Substitutions in a minibinder against N5-carboxyaminoimidazole ribonucleotide mutase

The target is N5-carboxyaminoimidazole ribonucleotide mutase: MPKVAVIMGSKNDWEYMREAVEILKQFGIDYEARVVSAHRTPEFMMQYAKEAEKRGIEVIIAGAGGAAHLPGMVASLTSLPVIGVPIPSKNLNGLDSLLSIVQMPYGVPVATVAIGGAKNAALLAIRILGIKYKELADKIKKFSEDMRNDVLSTRLEA

The starting design is a 72-residue minibinder: SSFEELLKKLNELFEKHKGEFDPEDAEMIENLIKLLAEKGESEEDRNLLKYLLRMMVQYDPDQREVVEKMVQ

Folding the sequences together gives this model.
Amino acid sequence: MPKVAVIMGSKNDWEYMREAVEILKQFGIDYEARVVSAHRTPEFMMQYAKEAEKRGIEVIIAGAGGAAHLPGMVASLTSLPVIGVPIPSKNLNGLDSLLSIVQMPYGVPVATVAIGGAKNAALLAIRILGIKYKELADKIKKFSEDMRNDVLSTRLEA
Amino acid sequence: SSFEELLKKLNELFEKHKGEFDPEDAEMIENLIKLLAEKGESEEDRNLLKYLLRMMVQYDPDQREVVEKMVQ
Repeated sequence: MPKVAVIMGSKNDWEYMREAVEILKQFGIDYEARVVSAHRTPEFMMQYAKEAEKRGIEVIIAGAGGAAHLPGMVASLTSLPVIGVPIPSKNLNGLDSLLSIVQMPYGVPVATVAIGGAKNAALLAIRILGIKYKELADKIKKFSEDMRNDVLSTRLEA
Repeated sequence: SSFEELLKKLNELFEKHKGEFDPEDAEMIENLIKLLAEKGESEEDRNLLKYLLRMMVQYDPDQREVVEKMVQ
């Protein structure tokens, strides 16, 4: 079973990042969720990123707010795909977070979702894994079909 | 540019602009520079240097062309 890391720069980011964990759990994906603070534990952050692949992690979901450097720094230190989740911030409501994450130099990509978009980060991670794992590919197709059927059966009340 | 040249440039730009960062971010960057200077050797460490250099260019746009040539 592939493993997904869900990391964030602060415990305050957990209210957003837990939504990614909920989706991963729904799909039965092995995961770990951890605060990885570049500010308070920079050596641990570097070691975490460098060792992630050897520990069986195949995708990293990294959330950060404000001057949100965690996703970019982690992406610089690993060959694993990194999905960045901009967290809403007091300044600019997460636009600063988004801009800090998307502007990666050539050669070190971060796949960035919308501000607060932790659920879609998890779905993207599952899609990436679905290239390799047919069971996950089938589950994501069923998820999309179920969503379409829910919309098609929706009734509005006035 | 060599690892040492990139690190020297990063430290130069950081010292020039460190007063423009929140104190906690400045401390984080300073700690990362020290870790890279002490133990940095890998291609991954070099990629982190390049990332940090581009972050510094946001505070010193006049250095953008020089930094981009160095990180190629």

All structures and binding outcomes here are computed predictions, with no experiment behind them.

1. Q: Up, down or flat: how does E20Q+L32G+G40A affect binding relative to the parent, the best design so far and here the starting one? A: Far down, by prediction. In the parent, Leu32 of the binder's second helix rests against target Pro42, Met46 and Met73, while binder Glu20 and Gly40 make no lasting contact. The variant cannot be placed reliably on the target. Glycine removes a nonpolar side chain and tends to loosen helices, so L32G is the likeliest cause, though it is not tested alone.

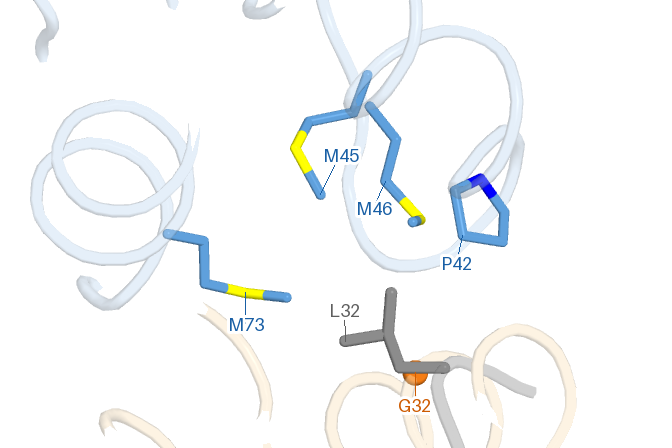
L32G beside target Pro42, Met45, Met46 and Met73, with the old side chain gray, the new one orange and target residues blue. These views use one predicted model apiece and draw its polar contacts as dashes; only those that persist from model to model count as bonds in the text.

2. Q: What verdict would you give D45N? A: Unfavourable; predicted binding goes down. Asp45, in the binder's third helix, forms a salt bridge with target Lys50. Asparagine is similar in size and still hydrogen-bonds to that lysine, but it is neutral. In this parent, losing the charge attraction probably accounts for the decline.

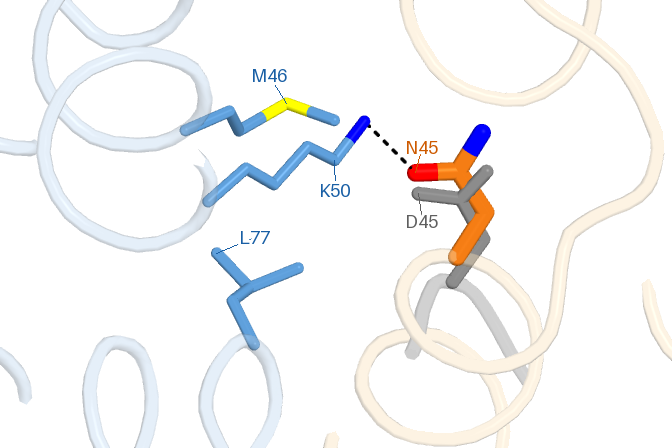
D45N with target Met46, Lys50 and Leu77.

3. Q: Would N31K bind better or worse than the parent? A: Neither; it is predicted to be about the same. Binder Asn31 only grazes target Pro42. The longer lysine lies against the proline ring, but binder Leu35 loses its own contact there, so gain and loss may cancel. Asn31 stays.

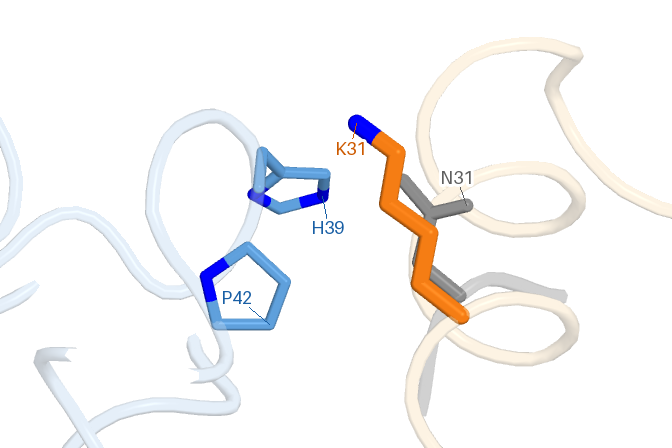
N31K with target His39 and Pro42.

4. Q: Can you tell whether binding gets worse or better with S42A? A: Most likely neither, according to the prediction. Ser42 sits in a binder loop and brushes target Lys50, while alanine makes no lasting contact. The hydroxyl appears to contribute little, and the parent is unchanged.

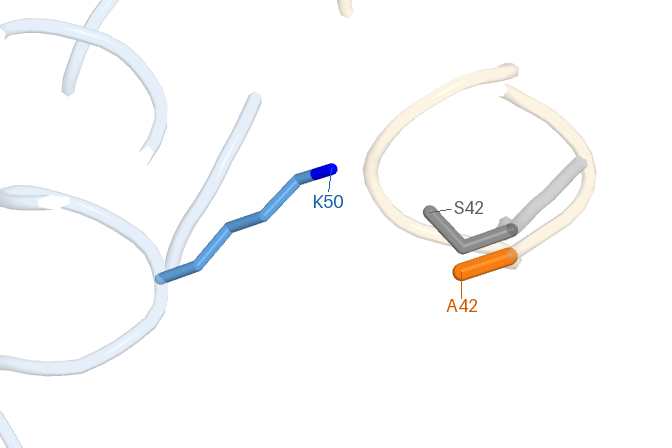
S42A with target Lys50.

5. Q: Should N31E+Q58D bind worse than the parent? A: No, it is predicted to bind better, and it becomes the parent. Binder Glu31 settles against target Pro42 as binder Leu35 loses that contact. Position 58, in the binder's third helix, has no stable target contact before or after. Lysine at 31 makes the same trade without benefit, so the contacts do not explain the gain. Added negative charge may matter, but neither substitution can be credited alone.

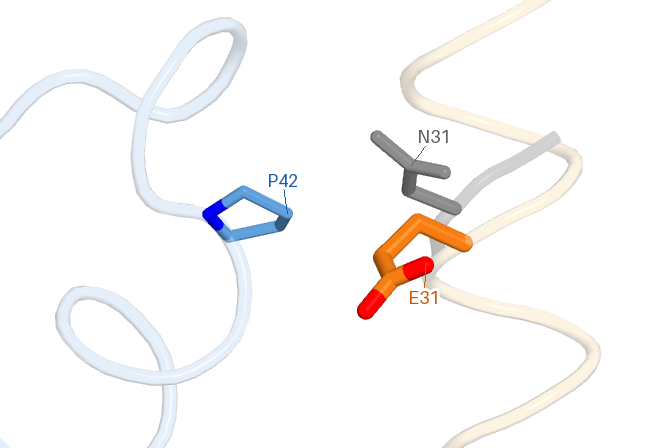
N31E with target Pro42.

6. Q: Does D25Y send binding up, send it down or leave it flat? A: Down, by a large predicted margin. Asp25, in the binder's second helix, hydrogen-bonds to target His39. With tyrosine, no dependable bound arrangement emerges. A short carboxylate is a good partner for histidine, and a bulky aromatic ring probably cannot reproduce its geometry.

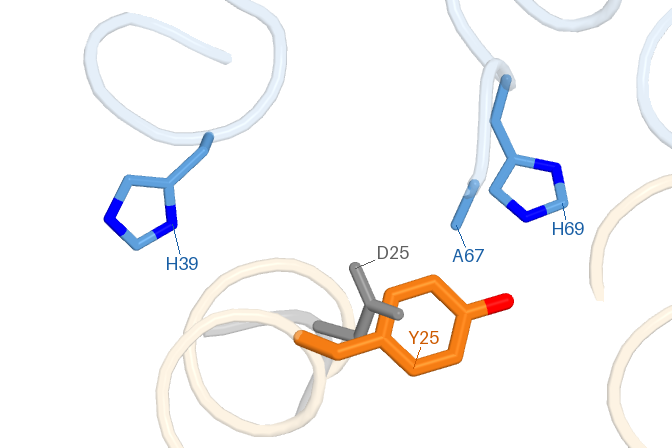
D25Y with target His39, Ala67 and His69.

7. Q: What is your verdict on E31D+L48V+L52M? A: Strongly unfavourable; computed binding falls a long way. Leu48, in the binder's third helix, nestles among target Met46, Met73, Ser76 and Leu77. Binder Glu31 meets target Pro42, and binder Leu52 just reaches target Met73. The variant's position on the target is uncertain. Each substitution looks conservative, yet two shorten side chains that make contact. Valine may underfill the space Leu48 occupies, although its share of the loss cannot be separated.

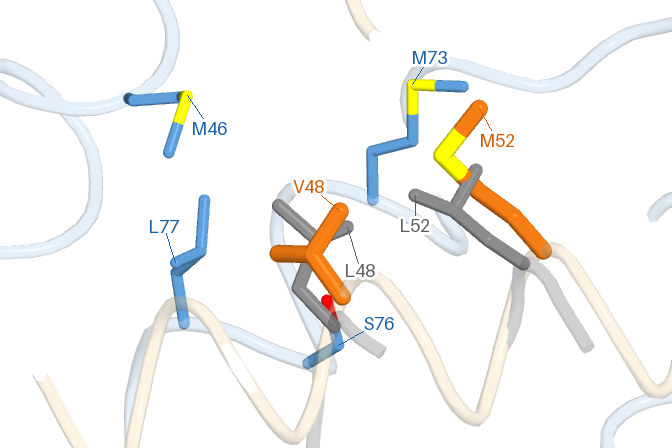
L48V and L52M with target Met46, Met73, Ser76 and Leu77.

8. Q: Would E24H+L32M+L48Y bind better or worse than the parent? A: Far worse, as modelled. Binder Glu24 only skims target His39, but binder Leu32 and Leu48 both press on target Met46 and Met73. No convincing complex forms once all three are replaced. Tyrosine may be too large for this nonpolar patch, and flexible methionine may fit less snugly than leucine, but neither idea is tested separately.

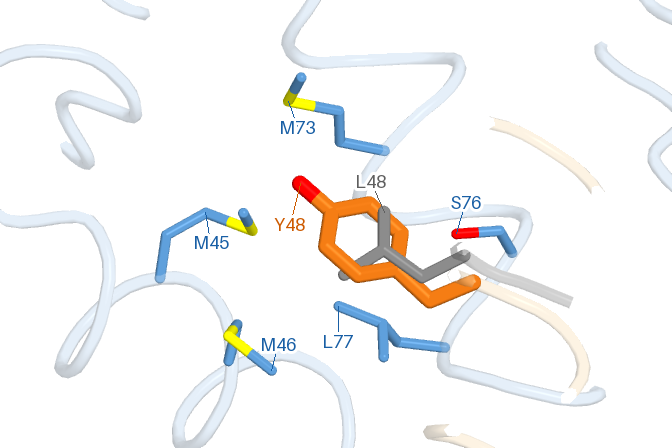
L48Y with target Met45, Met46, Met73, Ser76 and Leu77.

9. Q: Should we expect M28L+E44Q+L52P to bind worse than the parent? A: Yes, the prediction is far worse. In the parent, Met28 of the second helix reaches target Ala38, His39, His69 and Met73. Binder Glu44 leans on target Leu77, and binder Leu52 lies at the edge of target Met73. The variant has no reliable placement. Proline inside the third helix could disrupt its backbone, and branched leucine may lack methionine's reach. Either could be responsible, and E44Q is not excluded.

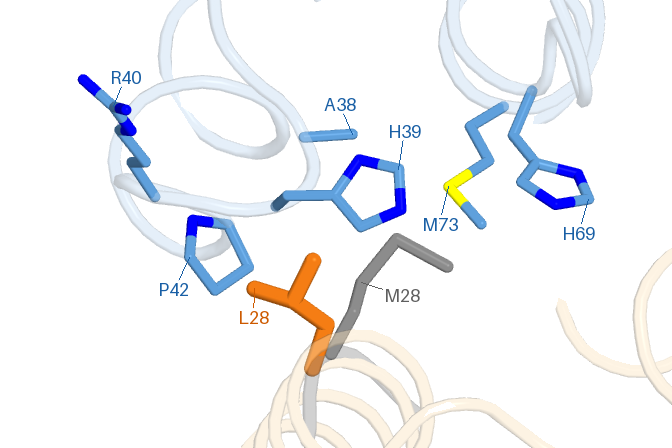
M28L, with the variant laid onto the parent's pose, near target Ala38, His39, His69 and Met73.

10. Q: Does binding get worse or better with R54H? A: Better, the prediction says, and His54 is carried forward. In the binder's third helix, both arginine and histidine lie against target Pro105. This lone substitution accounts for the gain, but the unchanged contact does not show why. A compact ring may sit against proline more favourably than a long, flexible, positively charged chain.

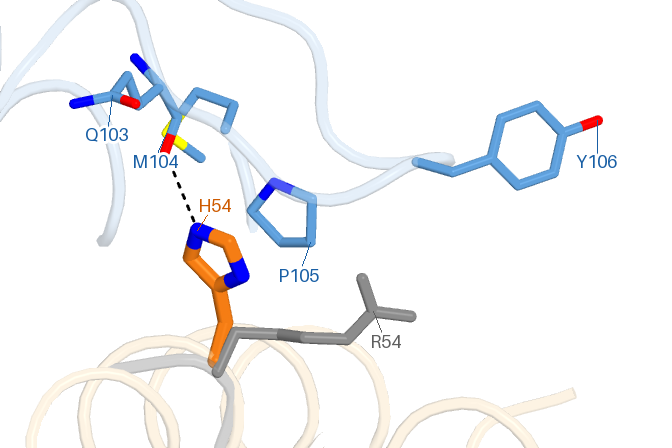
R54H with target Gln103, Met104, Pro105 and Tyr106.

11. Q: Up, down or flat: what does M28T+L48T do to binding? A: Sharply down in the prediction. Binder Met28 and Leu48 approach target Met73 from different helices, and each also covers several of its neighbours. With two threonines, the binder finds no well-defined position. Threonine is short, polar and less suited to helices, so it probably fills these sites poorly. The damage cannot be divided between them.

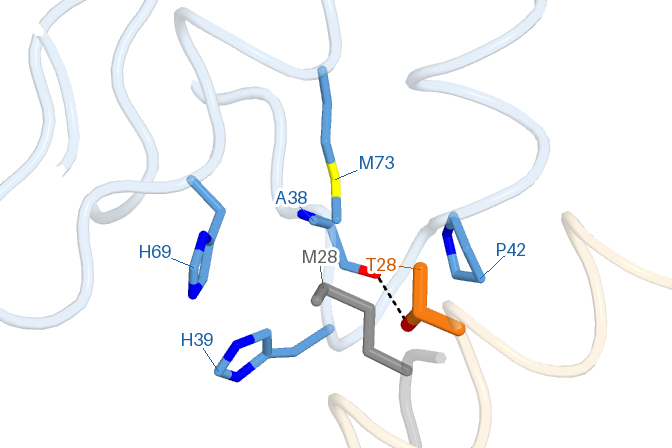
M28T with target Ala38, His39, Pro42, His69 and Met73.

12. Q: How would you judge M28R? A: Very unfavourable; predicted binding drops steeply. Binder Met28 fits among target Ala38, His39, His69 and Met73, and replacing it alone is enough to leave no trustworthy complex. Arginine has length and flexibility, but it probably forces a bulky charged group into a site suited to an uncharged chain.

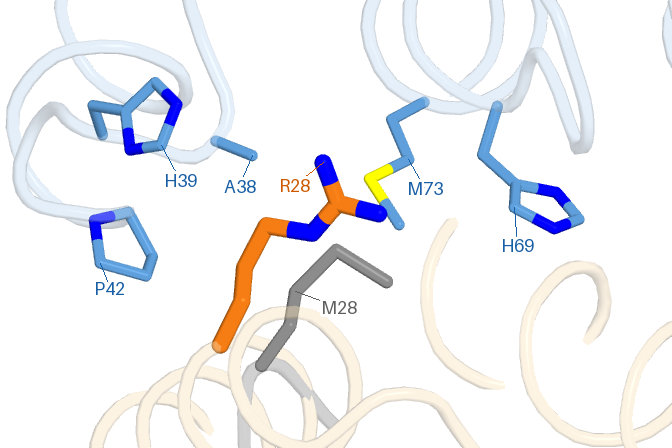
M28R with target Ala38, His39, Pro42, His69 and Met73.

13. Q: Would K39D+L48I+H54K bind better or worse than the parent? A: Much worse, by prediction. Binder Lys39, in the second helix, has a salt bridge to target Glu43, whereas Asp39 finds no steady partner. Binder Ile48 keeps target Met73, Ser76 and Leu77 but misses Met46, which suggests that even the position of a side chain's branch matters. Binder Lys54 still meets target Pro105, though without a ring, and binder Met55 loses target His69. These changes may add up, and none is isolated.

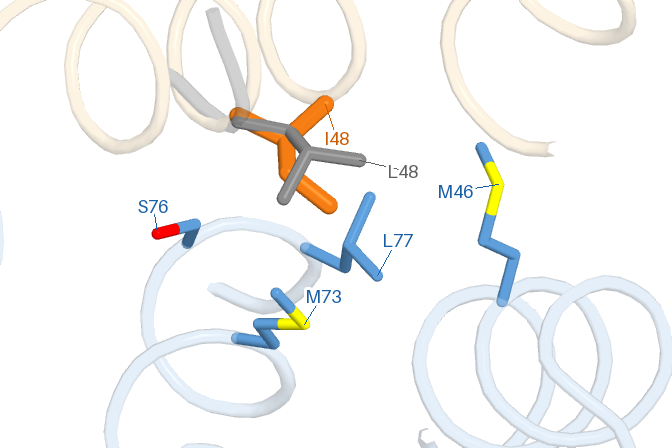
L48I with target Met46, Met73, Ser76 and Leu77.

14. Q: Can you say whether D45F+H54K+M55N makes binding worse or better? A: Far worse is the computed outcome. In the parent, these third-helix residues contact target Lys50, Pro105 and His69 respectively, while the variant cannot be positioned with confidence. Phenylalanine cannot form the salt bridge, lysine gives up the histidine ring, and asparagine is shorter and more polar than methionine. Any of these could contribute.

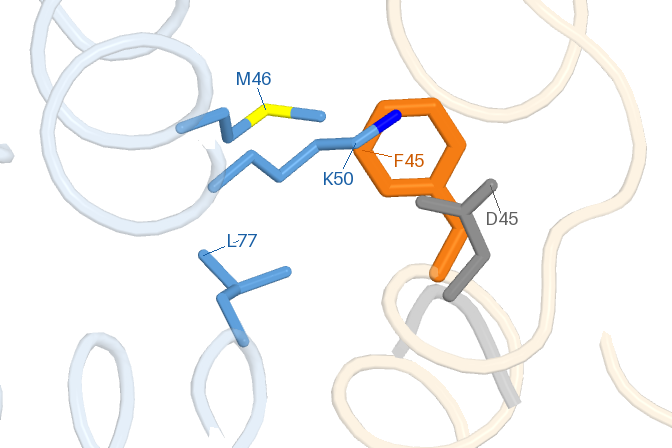
D45F with target Met46, Lys50 and Leu77.

15. Q: Should D25Y bind worse than the parent, now that both carry His54? A: Yes, it is expected to bind worse. This time binder Tyr25 lies against target His69. The hydrogen bond from binder Asp25 to target His39 is gone, and binder Met28 loses its contact with target His69. The new aromatic contact apparently does not repay those losses.

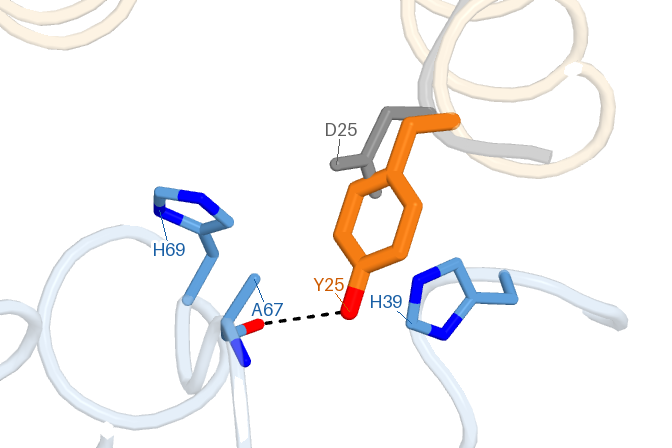
D25Y with target His39, Ala67 and His69.

16. Q: Is binding up, down or flat with E44P? A: Flat, as predicted. Binder Glu44 and Pro44 both rest on target Leu77, so that contact seems not to need a charge. The position is near the start of the binder's third helix, where proline is usually tolerated better than in the middle. The parent keeps Glu44.

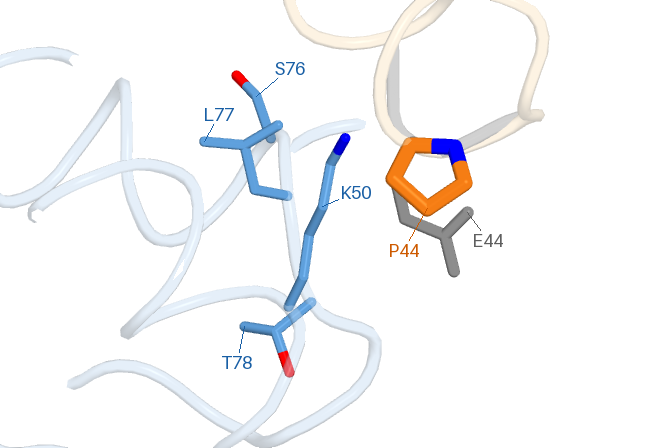
E44P with target Lys50, Ser76, Leu77 and Thr78.

17. Q: What verdict would you give K39E+E44P+D45N? A: Favourable; predicted binding goes up, and all three substitutions pass into the parent. Binder position 39 swaps a salt bridge with target Glu43 for one with target Lys50. Binder Pro44 touches that lysine as well as target Leu77, and binder Asn45 hydrogen-bonds to the lysine in place of the old salt bridge. E44P alone is neutral and D45N alone harms an earlier parent, so Glu39 plausibly takes over the charge pairing that Asp45 provided. The shorter Asp39 of variant 13 makes no such bridge, albeit among different neighbours. K39E is not tested alone, so the credit belongs to the combination.

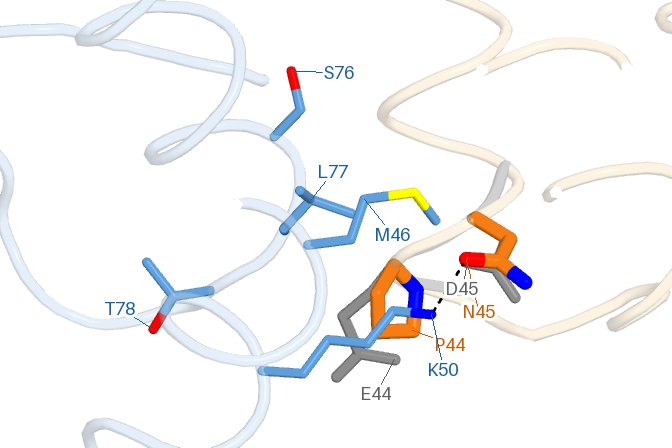
E44P and D45N with target Met46, Lys50, Ser76 and Leu77.

18. Q: Would D25Y, made on this new parent, bind better or worse? A: Worse, in the prediction. Binder Tyr25 now lies against target Ala67 and hydrogen-bonds to its backbone. It gives up the bond to target His39, and binder Met28 again loses target His69. Tyrosine fares worse on three different parents, which suggests that aspartate's pairing is worth more than the alternatives the ring finds. Asp25 stays.

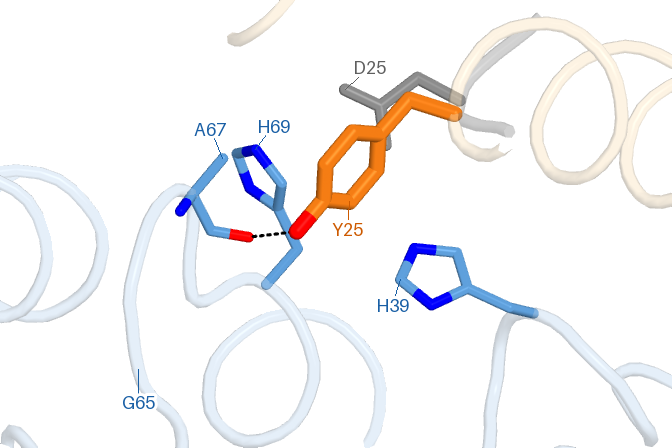
D25Y with target His39, Gly65, Ala67 and His69.

The best design overall is variant 17, which carries N31E+K39E+E44P+D45N+R54H+Q58D. It is predicted to bind far better than the starting design, and its interface is modelled with confidence.

Its sequence is: SSFEELLKKLNELFEKHKGEFDPEDAEMIEELIKLLAEEGESEPNRNLLKYLLHMMVDYDPDQREVVEKMVQ

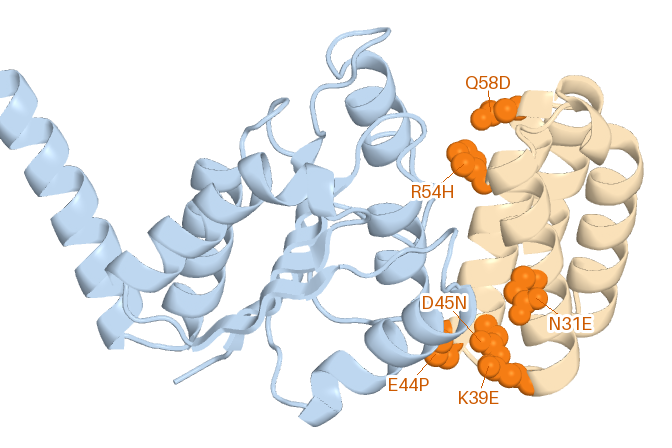
The whole final complex, with the target pale blue, the binder pale orange and the side chains that differ from the start as orange spheres.

Against this target, the predictions favour a nonpolar centre supplied by the binder's second and third helices. Binder Met28, Leu32 and Leu48 converge on target Met73, with both leucines also covering target Met46. Every variant that alters one of these three is predicted to bind far worse, although only Met28 is changed alone. Around them, binder Leu35 meets target Pro42, Glu43 and Met46 in the final complex, binder Asn47 meets target Ser76 and Val108, and binder Tyr51 meets target Gly72, Met73 and Met104. These outer three are never varied, so their preferences are unknown. Binder Met55, replaced only in combination, rests on target His69.

At the edges, the predictions favour a short acid at binder position 25 for target His39. They also favour histidine at binder position 54, which lies on target Pro105 and, in the final complex, hydrogen-bonds to the backbone of target Gln103. Target Lys50 appears to want an acidic partner, best supplied here by binder Glu39 together with Pro44 and Asn45. Binder Glu31 and Asp58 are favoured as a pair, for reasons the contacts leave open.

The predictions argue against arginine at binder position 28, tyrosine at 25, and removing the salt bridge to target Lys50 without supplying another. Less directly, since the evidence comes from combined substitutions, they argue against shrinking, enlarging or reshaping the central leucines, and against proline in the middle of the binder's third helix.